Designing a minibinder against a Verrucomicrobiota L,D-TPase domain

How does a helical protein hold on to a surface made mostly of loops, where acidic and basic side chains lie among exposed aromatic rings, prolines and a methionine? It must cover nonpolar groups without stranding polar ones away from water. That is the problem posed to a 91-residue minibinder by this site on an L,D-TPase catalytic domain-containing protein from Verrucomicrobiota. All structures and binding outcomes here are computed predictions, and none comes from an experiment.

Target sequence: MQTSRTNIHISIRDQRLTLKDGEAPIRSYLVSTSRFGVGTEEGSMKTPTGRFRVAKKIGEGLPSDTVFQSRAPLQPGDPLPPTEDLVMSRILWLDGLDEHNANTRDRFIYIHGTKHEDKIGIPDSHGCVRMRNTDVVELFALVDEGVPVIIEE

Starting binder: QLSQPEIQYATLENFEDFLADKGIKDFDSLSKKELKKIAKEFKKAFLNSKHTSGFSDDDKKTVEKQLAAFVEVLFKEVSKKVEENYKKENQ

Predicted structure:
Amino acid sequence: MQTSRTNIHISIRDQRLTLKDGEAPIRSYLVSTSRFGVGTEEGSMKTPTGRFRVAKKIGEGLPSDTVFQSRAPLQPGDPLPPTEDLVMSRILWLDGLDEHNANTRDRFIYIHGTKHEDKIGIPDSHGCVRMRNTDVVELFALVDEGVPVIIEE
Amino acid sequence: QLSQPEIQYATLENFEDFLADKGIKDFDSLSKKELKKIAKEFKKAFLNSKHTSGFSDDDKKTVEKQLAAFVEVLFKEVSKKVEENYKKENQ
Repeated sequence: MQTSRTNIHISIRDQRLTLKDGEAPIRSYLVSTSRFGVGTEEGSMKTPTGRFRVAKKIGEGLPSDTVFQSRAPLQPGDPLPPTEDLVMSRILWLDGLDEHNANTRDRFIYIHGTKHEDKIGIPDSHGCVRMRNTDVVELFALVDEGVPVIIEE
Repeated sequence: QLSQPEIQYATLENFEDFLADKGIKDFDSLSKKELKKIAKEFKKAFLNSKHTSGFSDDDKKTVEKQLAAFVEVLFKEVSKKVEENYKKENQ
């Protein structure tokens, strides 16, 4: 009798997120992590490594092309945020579980959808883990707040 | 109202454009003094531009903090690359 335990593994080297049940892979998605590499320094724009959990899920039930500003969905007529790196579709807000990455939530490191789906599979972000919008919608539906996440090189 | 990632991203994007406009493609040749001087010039230009005319005082503080933090990271990376090149030249 197997009690399934959902967890997420992200390979920086492979630019790949794997959703697992225990050790068994269920889904595999390409991602885009930081073009500045790995690290935890505040302001470095690097993707942190180690152990995390999804502290908060944002975007439930919204259209897959939703744009967020400061974790709130934009309303019709609102100007776009002043960046090319739009946070779209869904937000899975990471919280670090190791001493070296304990600042992750305060660095606003998310798994999220993107306008730059053509760059998925190549490191191109400012620190977050970008996914295709349809992929992050699926992932979001399959995981709960508290789900463990491992990010490694 | 805390740091907003979109303000942080916009700061870095515009700083990189500023560096590119100055013809800076290789950070290896920059001293810490030069990098800090360029960042100060950028900060003044960016915070006085139309792009930031609607920024709150908190947004402007976010710009300053993000830029300072990123400059320190760039300086560490430039210093590391200069050290690596010196070792190669003296082998």

The binder meets the target with its N-terminal loop, helix 1 and helix 3. Each candidate is made from, and compared with, the working design, meaning the best so far. Target residues are always identified as such; all others belong to the binder.

1. What does Gln4Leu + Glu6Thr do to modelled binding? Prediction: It impairs binding severely, and the working design stays. In the starting binder, loop residue Gln4 hydrogen-bonds to target Ser70, while Glu6 on helix 1 bonds to that serine's backbone and rests against target Gln69, Pro81 and Thr83. The candidate cannot be placed reliably. Leucine's side chain cannot hydrogen-bond and threonine may be too short, but either could be responsible.

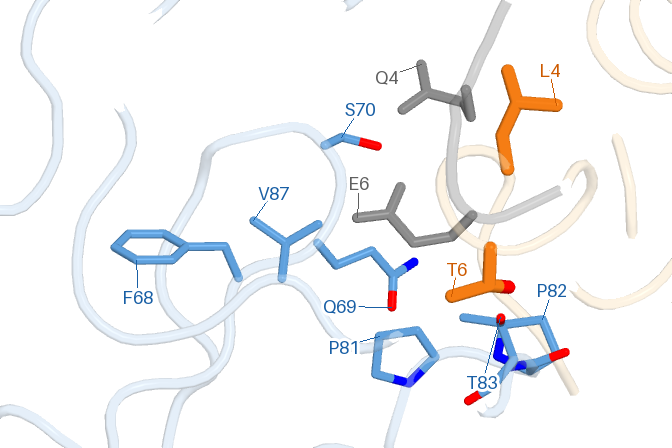
Gln4Leu + Glu6Thr laid onto the earlier pose near target Gln69, Ser70, Pro81 and Thr83, with old side chains gray, new ones orange and target residues blue. In every panel, a dashed line is a polar contact in that particular model; a bond that most other predictions lack is treated as absent in the text.

2. Does Ala10Leu + Gln66Met tend to improve or spoil computed binding? Prediction: It tends to spoil it badly and is dropped. Ala10 on helix 1 sits against target Pro82. Gln66 on helix 3 touches target Gly43 and Met45 and hydrogen-bonds to the glycine's backbone. No trustworthy pose emerges for the candidate, so crowding by leucine and loss of that bond are only possible explanations.

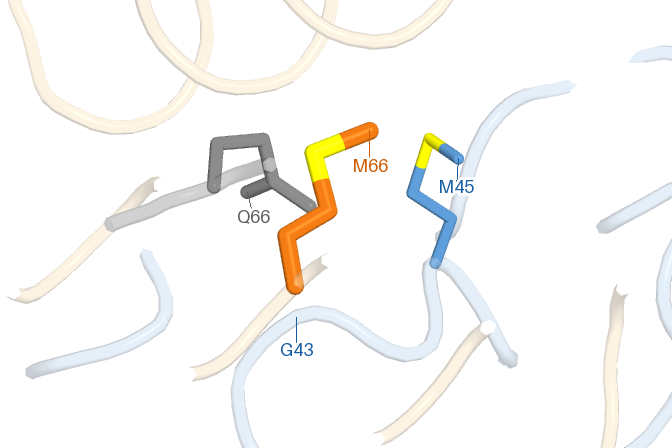
Gln66Met beside target Gly43 and Met45.

3. Is Gln66His + Ala69Leu predicted to strengthen or weaken binding? Prediction: It should strengthen binding, and it becomes the working design. On helix 3, Leu69 lies against target Glu42, whereas alanine touches target Gly43. His66 gives up glutamine's contacts without making stable new ones. Leucine may compensate by covering the nonpolar stem of the glutamate, although the mutations are not separated.

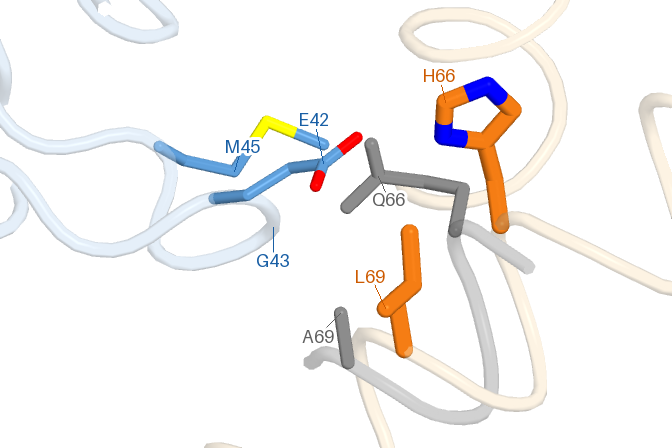
Gln66His + Ala69Leu with target Glu42, Gly43 and Met45.

4. Does Val73Ser + Lys76Asn weaken or strengthen the binder's modelled grip? Prediction: It strengthens it, and both helix 3 mutations are carried forward. Val73 touches target Glu41 and Ser44, and Ser73 keeps only the latter. Asn76 loses lysine's salt bridge to target Glu41. Meanwhile, His66 settles against target Gly43 and Met45, and Tyr9 gains contact with the same methionine. Smaller polar side chains may let the helix sit better against this loop.

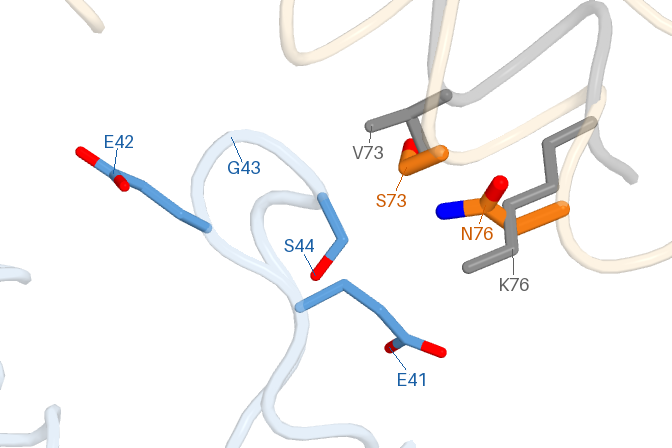
Val73Ser + Lys76Asn along target Glu41, Glu42, Gly43 and Ser44.

5. Is predicted binding increased, decreased or unchanged by Gln4Lys + Tyr9His? Prediction: Greatly decreased, so neither mutation is kept. Lys4 retains glutamine's contact with target Phe108 and adds a salt bridge to target Glu42. On helix 1, Tyr9 spans target Met45, Thr83, Asp85 and His126, whereas His9 only hydrogen-bonds to the aspartate and touches the histidine. Glu6 and Ala10 also lose packing. The new polar contacts seem a poor exchange for that coverage.

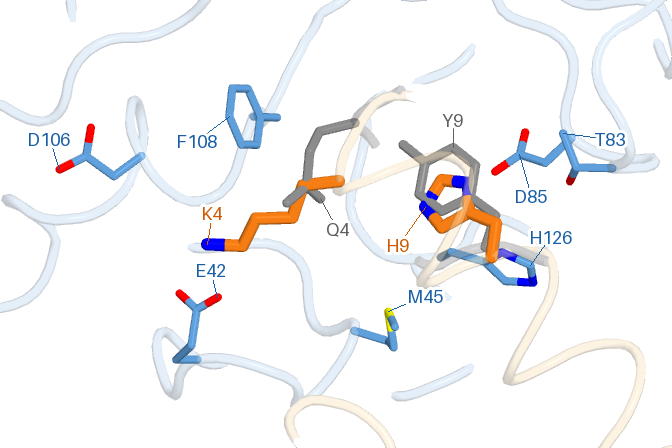
Gln4Lys + Tyr9His among target Glu42, Met45, Asp85, Phe108 and His126.

6. Should Pro5Glu + Tyr9His be adopted or avoided? Prediction: Avoided, because computed binding drops sharply. Pro5 on helix 1 rests on target Phe108 and Tyr110. Glu5 still touches both, hydrogen-bonds to the tyrosine and forms a salt bridge with target Arg71. However, His9 only grazes target Met45 and Asp85, the binder shifts, and Leu12 leaves target Phe36. Either mutation could be unseating the helix.

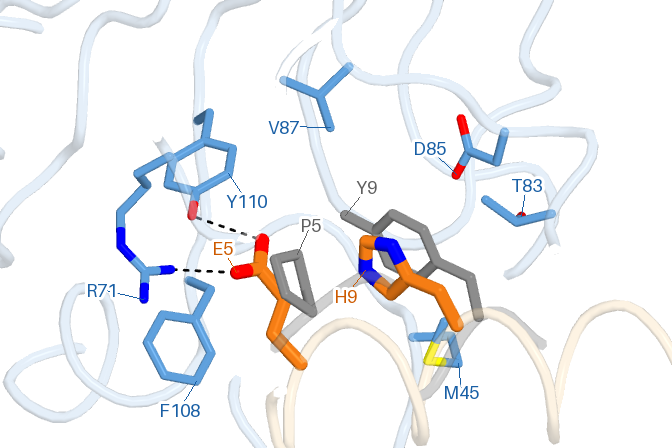
Pro5Glu + Tyr9His with target Met45, Arg71, Asp85, Phe108 and Tyr110.

7. How does Ala10Phe + Asn76Lys affect modelled binding? Prediction: It impairs binding greatly and is set aside. Phe10 extends alanine's contact with target Pro82 to target Thr83, and Lys76 restores the salt bridge to target Glu41. His66, though, comes away from target Gly43 and Met45. A bulky ring or the longer lysine may disturb the seating of helix 3.

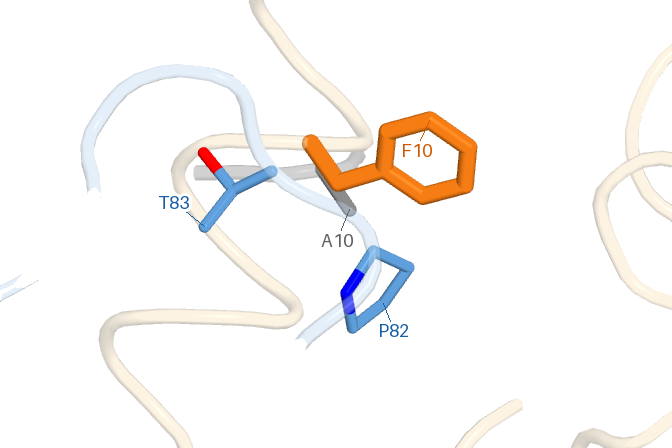
Ala10Phe beside target Pro82 and Thr83.

8. Would Pro5Glu + His66Gln tend to improve or spoil predicted binding? Prediction: It tends to spoil it severely, so the working design stands. Glu5 again pairs with target Arg71 and bonds to target Tyr110, while Glu6 loses its packing against target Pro81 and Thr83. Gln66 merely brushes target Gly43, where histidine meets both target Gly43 and Met45. Packing suffers on both helices, so the cause remains ambiguous.

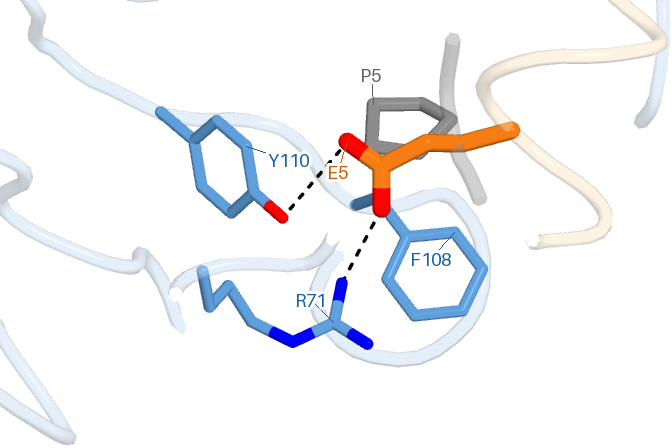
Pro5Glu with target Arg71, Phe108 and Tyr110.

9. Is Pro5Glu + Glu6Asp expected to strengthen or weaken binding? Prediction: It is expected to weaken it greatly and is discarded. Glu5 makes the same polar contacts as before. Asp6 hydrogen-bonds to target Gln69 but lacks glutamate's packing against target Pro81 and Thr83 and its bond to the backbone of target Ser70. Tyr9 and Ala10 lose contacts too. Aspartate preserves the charge, so reach may be what matters at position 6, though Glu5 confounds the comparison.

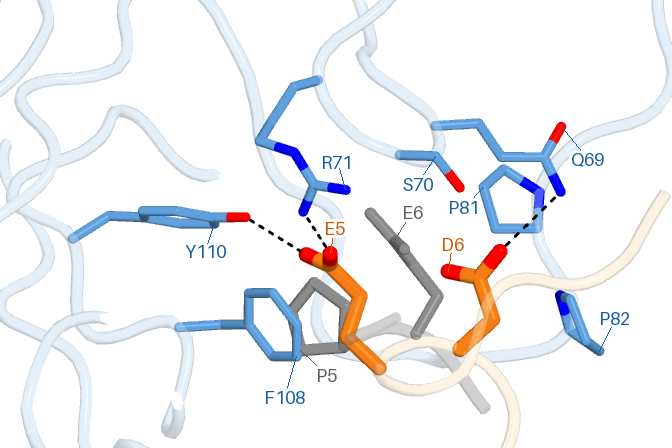
Pro5Glu + Glu6Asp near target Gln69, Ser70, Arg71, Pro81, Phe108 and Tyr110.

10. Does Gln1Asn + Leu12Val loosen or tighten the computed grip? Prediction: It tightens it, and this candidate becomes the working design. On helix 1, Val12 keeps leucine's contacts with target Phe36 and Met45 and adds target His126, while Glu16 gains contact with target Phe36. At the N-terminus, Asn1 skims target Ser70 and Arg71, where glutamine has no lasting partner. Compact valine may fit the largely nonpolar patch more closely, but its share of the gain is not isolated.

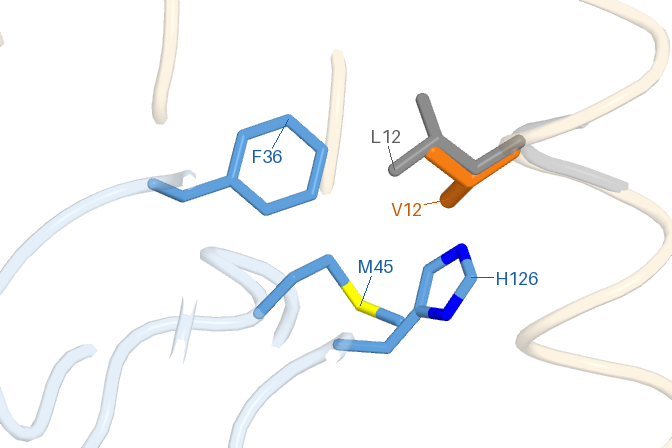
Leu12Val with target Phe36, Met45 and His126.

11. Does Pro5Glu + Glu13Asp leave predicted binding increased, decreased or unchanged? Prediction: Sharply decreased, and the pair is not kept. Glu13 on helix 1 hydrogen-bonds to target Thr83 and the backbone of target Glu84. Asp13 instead forms a salt bridge with target Arg35 and a hydrogen bond to target His126. Glu5 pairs with target Arg71, but the binder's N-terminal loop loses its backbone hydrogen bonds to target Ser70 and Arg71, which may be the costlier change.

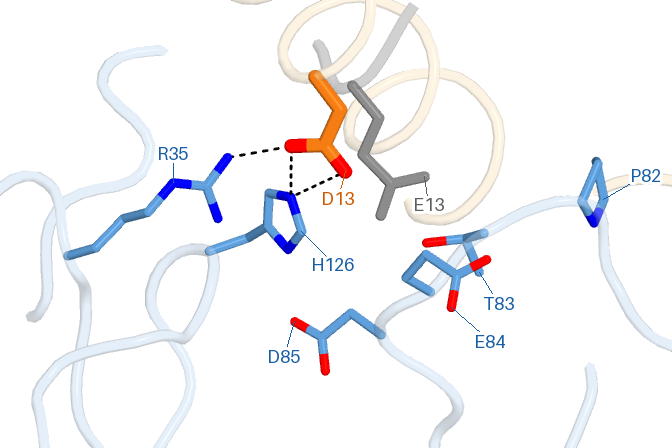
Glu13Asp among target Arg35, Thr83, Glu84 and His126.

12. Is Pro5Glu + Leu69Ala one to adopt or to avoid? Prediction: One to avoid, since modelled binding falls steeply. Ala69 trades leucine's packing against target Glu42 for glancing contact with target Glu42 and Gly43. Glu5 hydrogen-bonds to target Tyr110 but lacks proline's packing there, and despite its salt bridge the same backbone bonds of the N-terminal loop disappear. Their repeated loss suggests that rigid proline helps position that loop.

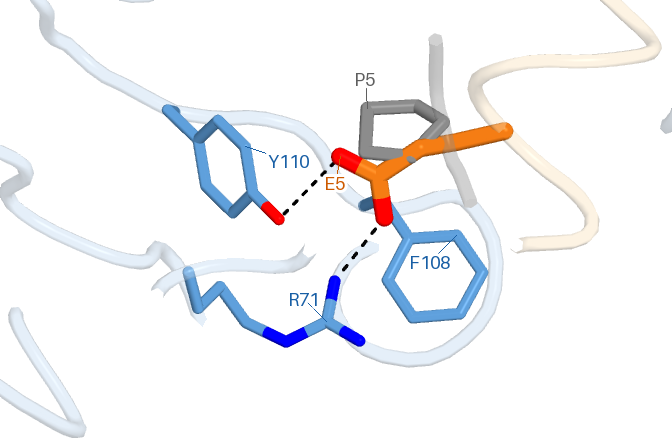
Pro5Glu beside target Arg71, Phe108 and Tyr110.

13. What does Glu13Asp + Leu69Ala do to computed binding? Prediction: It leaves binding about the same, and the working design is retained. Asp13 again exchanges bonds to target Thr83 and Glu84 for bonds to target Arg35 and His126. Ala69 still meets target Glu42, while Val12 loses target His126. Since these mutations are tolerated together, Pro5Glu is the likely source of the losses in candidates 11 and 12.

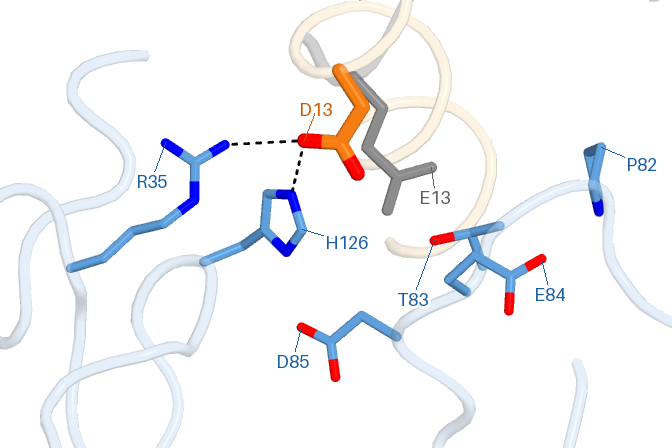
Glu13Asp with target Arg35, Thr83, Glu84 and His126.

14. On the present working design, does Pro5Glu + Tyr9His tend to improve or spoil modelled binding? Prediction: It tends to spoil it and is left behind. Of tyrosine's partners, His9 keeps only target Met45. Glu5 gains its salt bridge to target Arg71, while the N-terminal backbone bonds to target Ser70 and Arg71 vanish. The setback is smaller than in candidate 6, for reasons the contacts do not make clear.

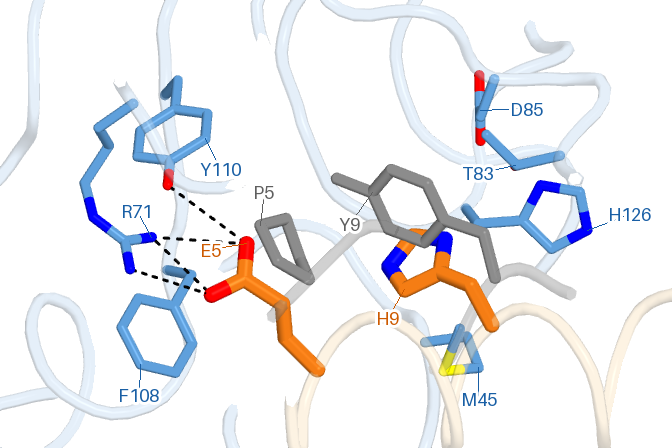
Pro5Glu + Tyr9His among target Met45, Arg71, Asp85, Phe108, Tyr110 and His126.

15. Is Leu2Phe + Glu16Arg predicted to strengthen or weaken binding? Prediction: It should weaken binding drastically, so the working design stays. Leu2 bonds through its backbone to target Ser70. Glu16 on helix 1 forms a salt bridge with target Arg35 and leans on target Phe36. The candidate has no dependable pose. Repulsion between the arginines is plausible, but the bulkier Phe2 could also contribute.

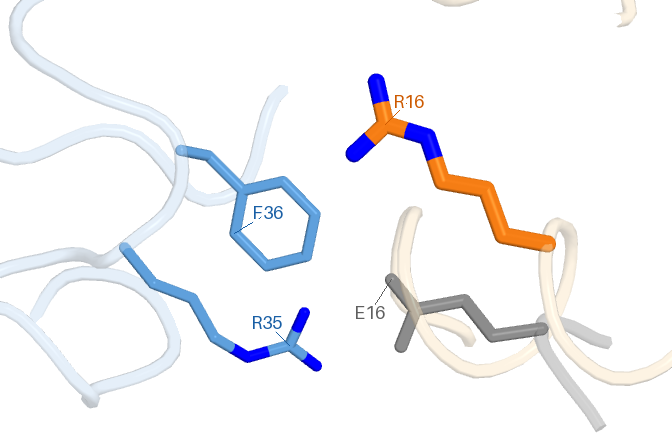
Glu16Arg laid onto the earlier pose beside target Arg35 and Phe36.

16. Does His66Lys + Ser73Gly weaken or strengthen the predicted grip? Prediction: It weakens it greatly and is not carried forward. Lys66 exchanges histidine's packing against target Gly43 and Met45 for a salt bridge to target Glu42. Gly73 loses serine's contacts with target Glu41 and Ser44, and backbone bonds from the N-terminal loop go as well. Lost packing and glycine's tendency to destabilize helices may both contribute.

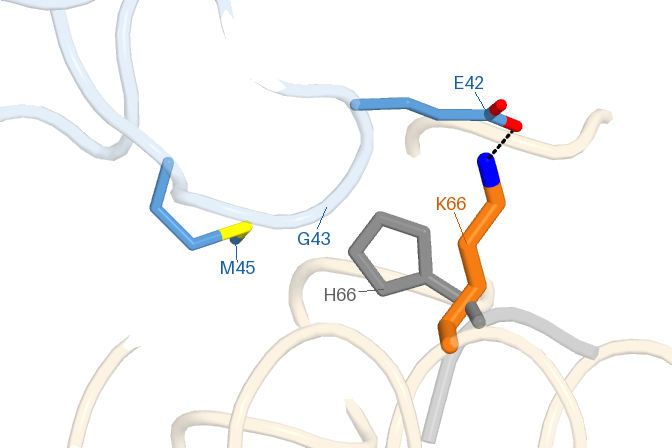
His66Lys with target Glu42, Gly43 and Met45.

The best design overall is candidate 10, which carries Gln1Asn + Leu12Val + Gln66His + Ala69Leu + Val73Ser + Lys76Asn and is predicted to bind far better than the starting binder.

Final binder: NLSQPEIQYATVENFEDFLADKGIKDFDSLSKKELKKIAKEFKKAFLNSKHTSGFSDDDKKTVEKHLALFVESLFNEVSKKVEENYKKENQ

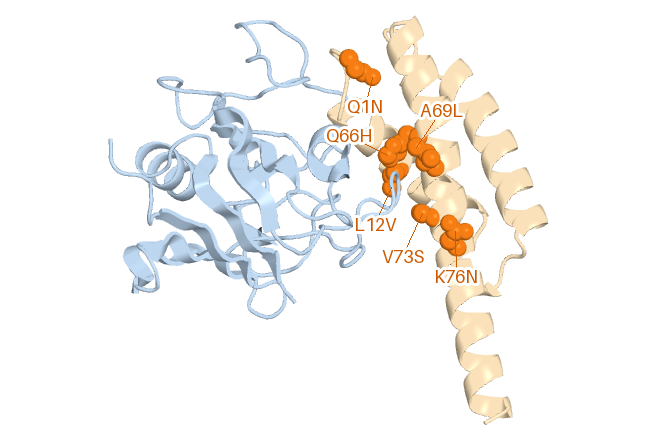
The whole final complex, with the target pale blue, the binder pale orange and side chains that differ from the start as orange spheres.

What does this target want from a binder? Near the N-terminus, the predictions favor a loop whose backbone bonds to target Ser70 and Arg71, followed by Pro5 against target Phe108 and Tyr110 and a long Glu6 reaching the backbone of target Ser70. Along helix 1, they favor a broad aromatic Tyr9, a small Ala10 against target Pro82, a compact nonpolar Val12 on target Phe36 and Met45, and an acidic Glu16 opposite target Arg35. Position 13 takes glutamate, with aspartate tolerated alongside Ala69.

On helix 3, they favor His66 against target Gly43 and Met45, and small polar Ser73 and Asn76 beside target Glu41, to which Asn76 hydrogen-bonds in the final model. Leu69 covers target Glu42 but may not be essential. Phe70 meets target Phe36 and Met45, Glu77 pairs with target Lys46, and loop residue Phe55 touches target Pro82, though none of these is varied.

Because the mutations come in pairs, individual preferences remain inferences. The predictions disfavor candidates with Glu5 or His9, a shortened residue 6, bulk at position 10, Arg16, or Lys66 with Gly73. Above all, they favor preserving close packing and backbone hydrogen bonds over gaining a salt bridge at their expense.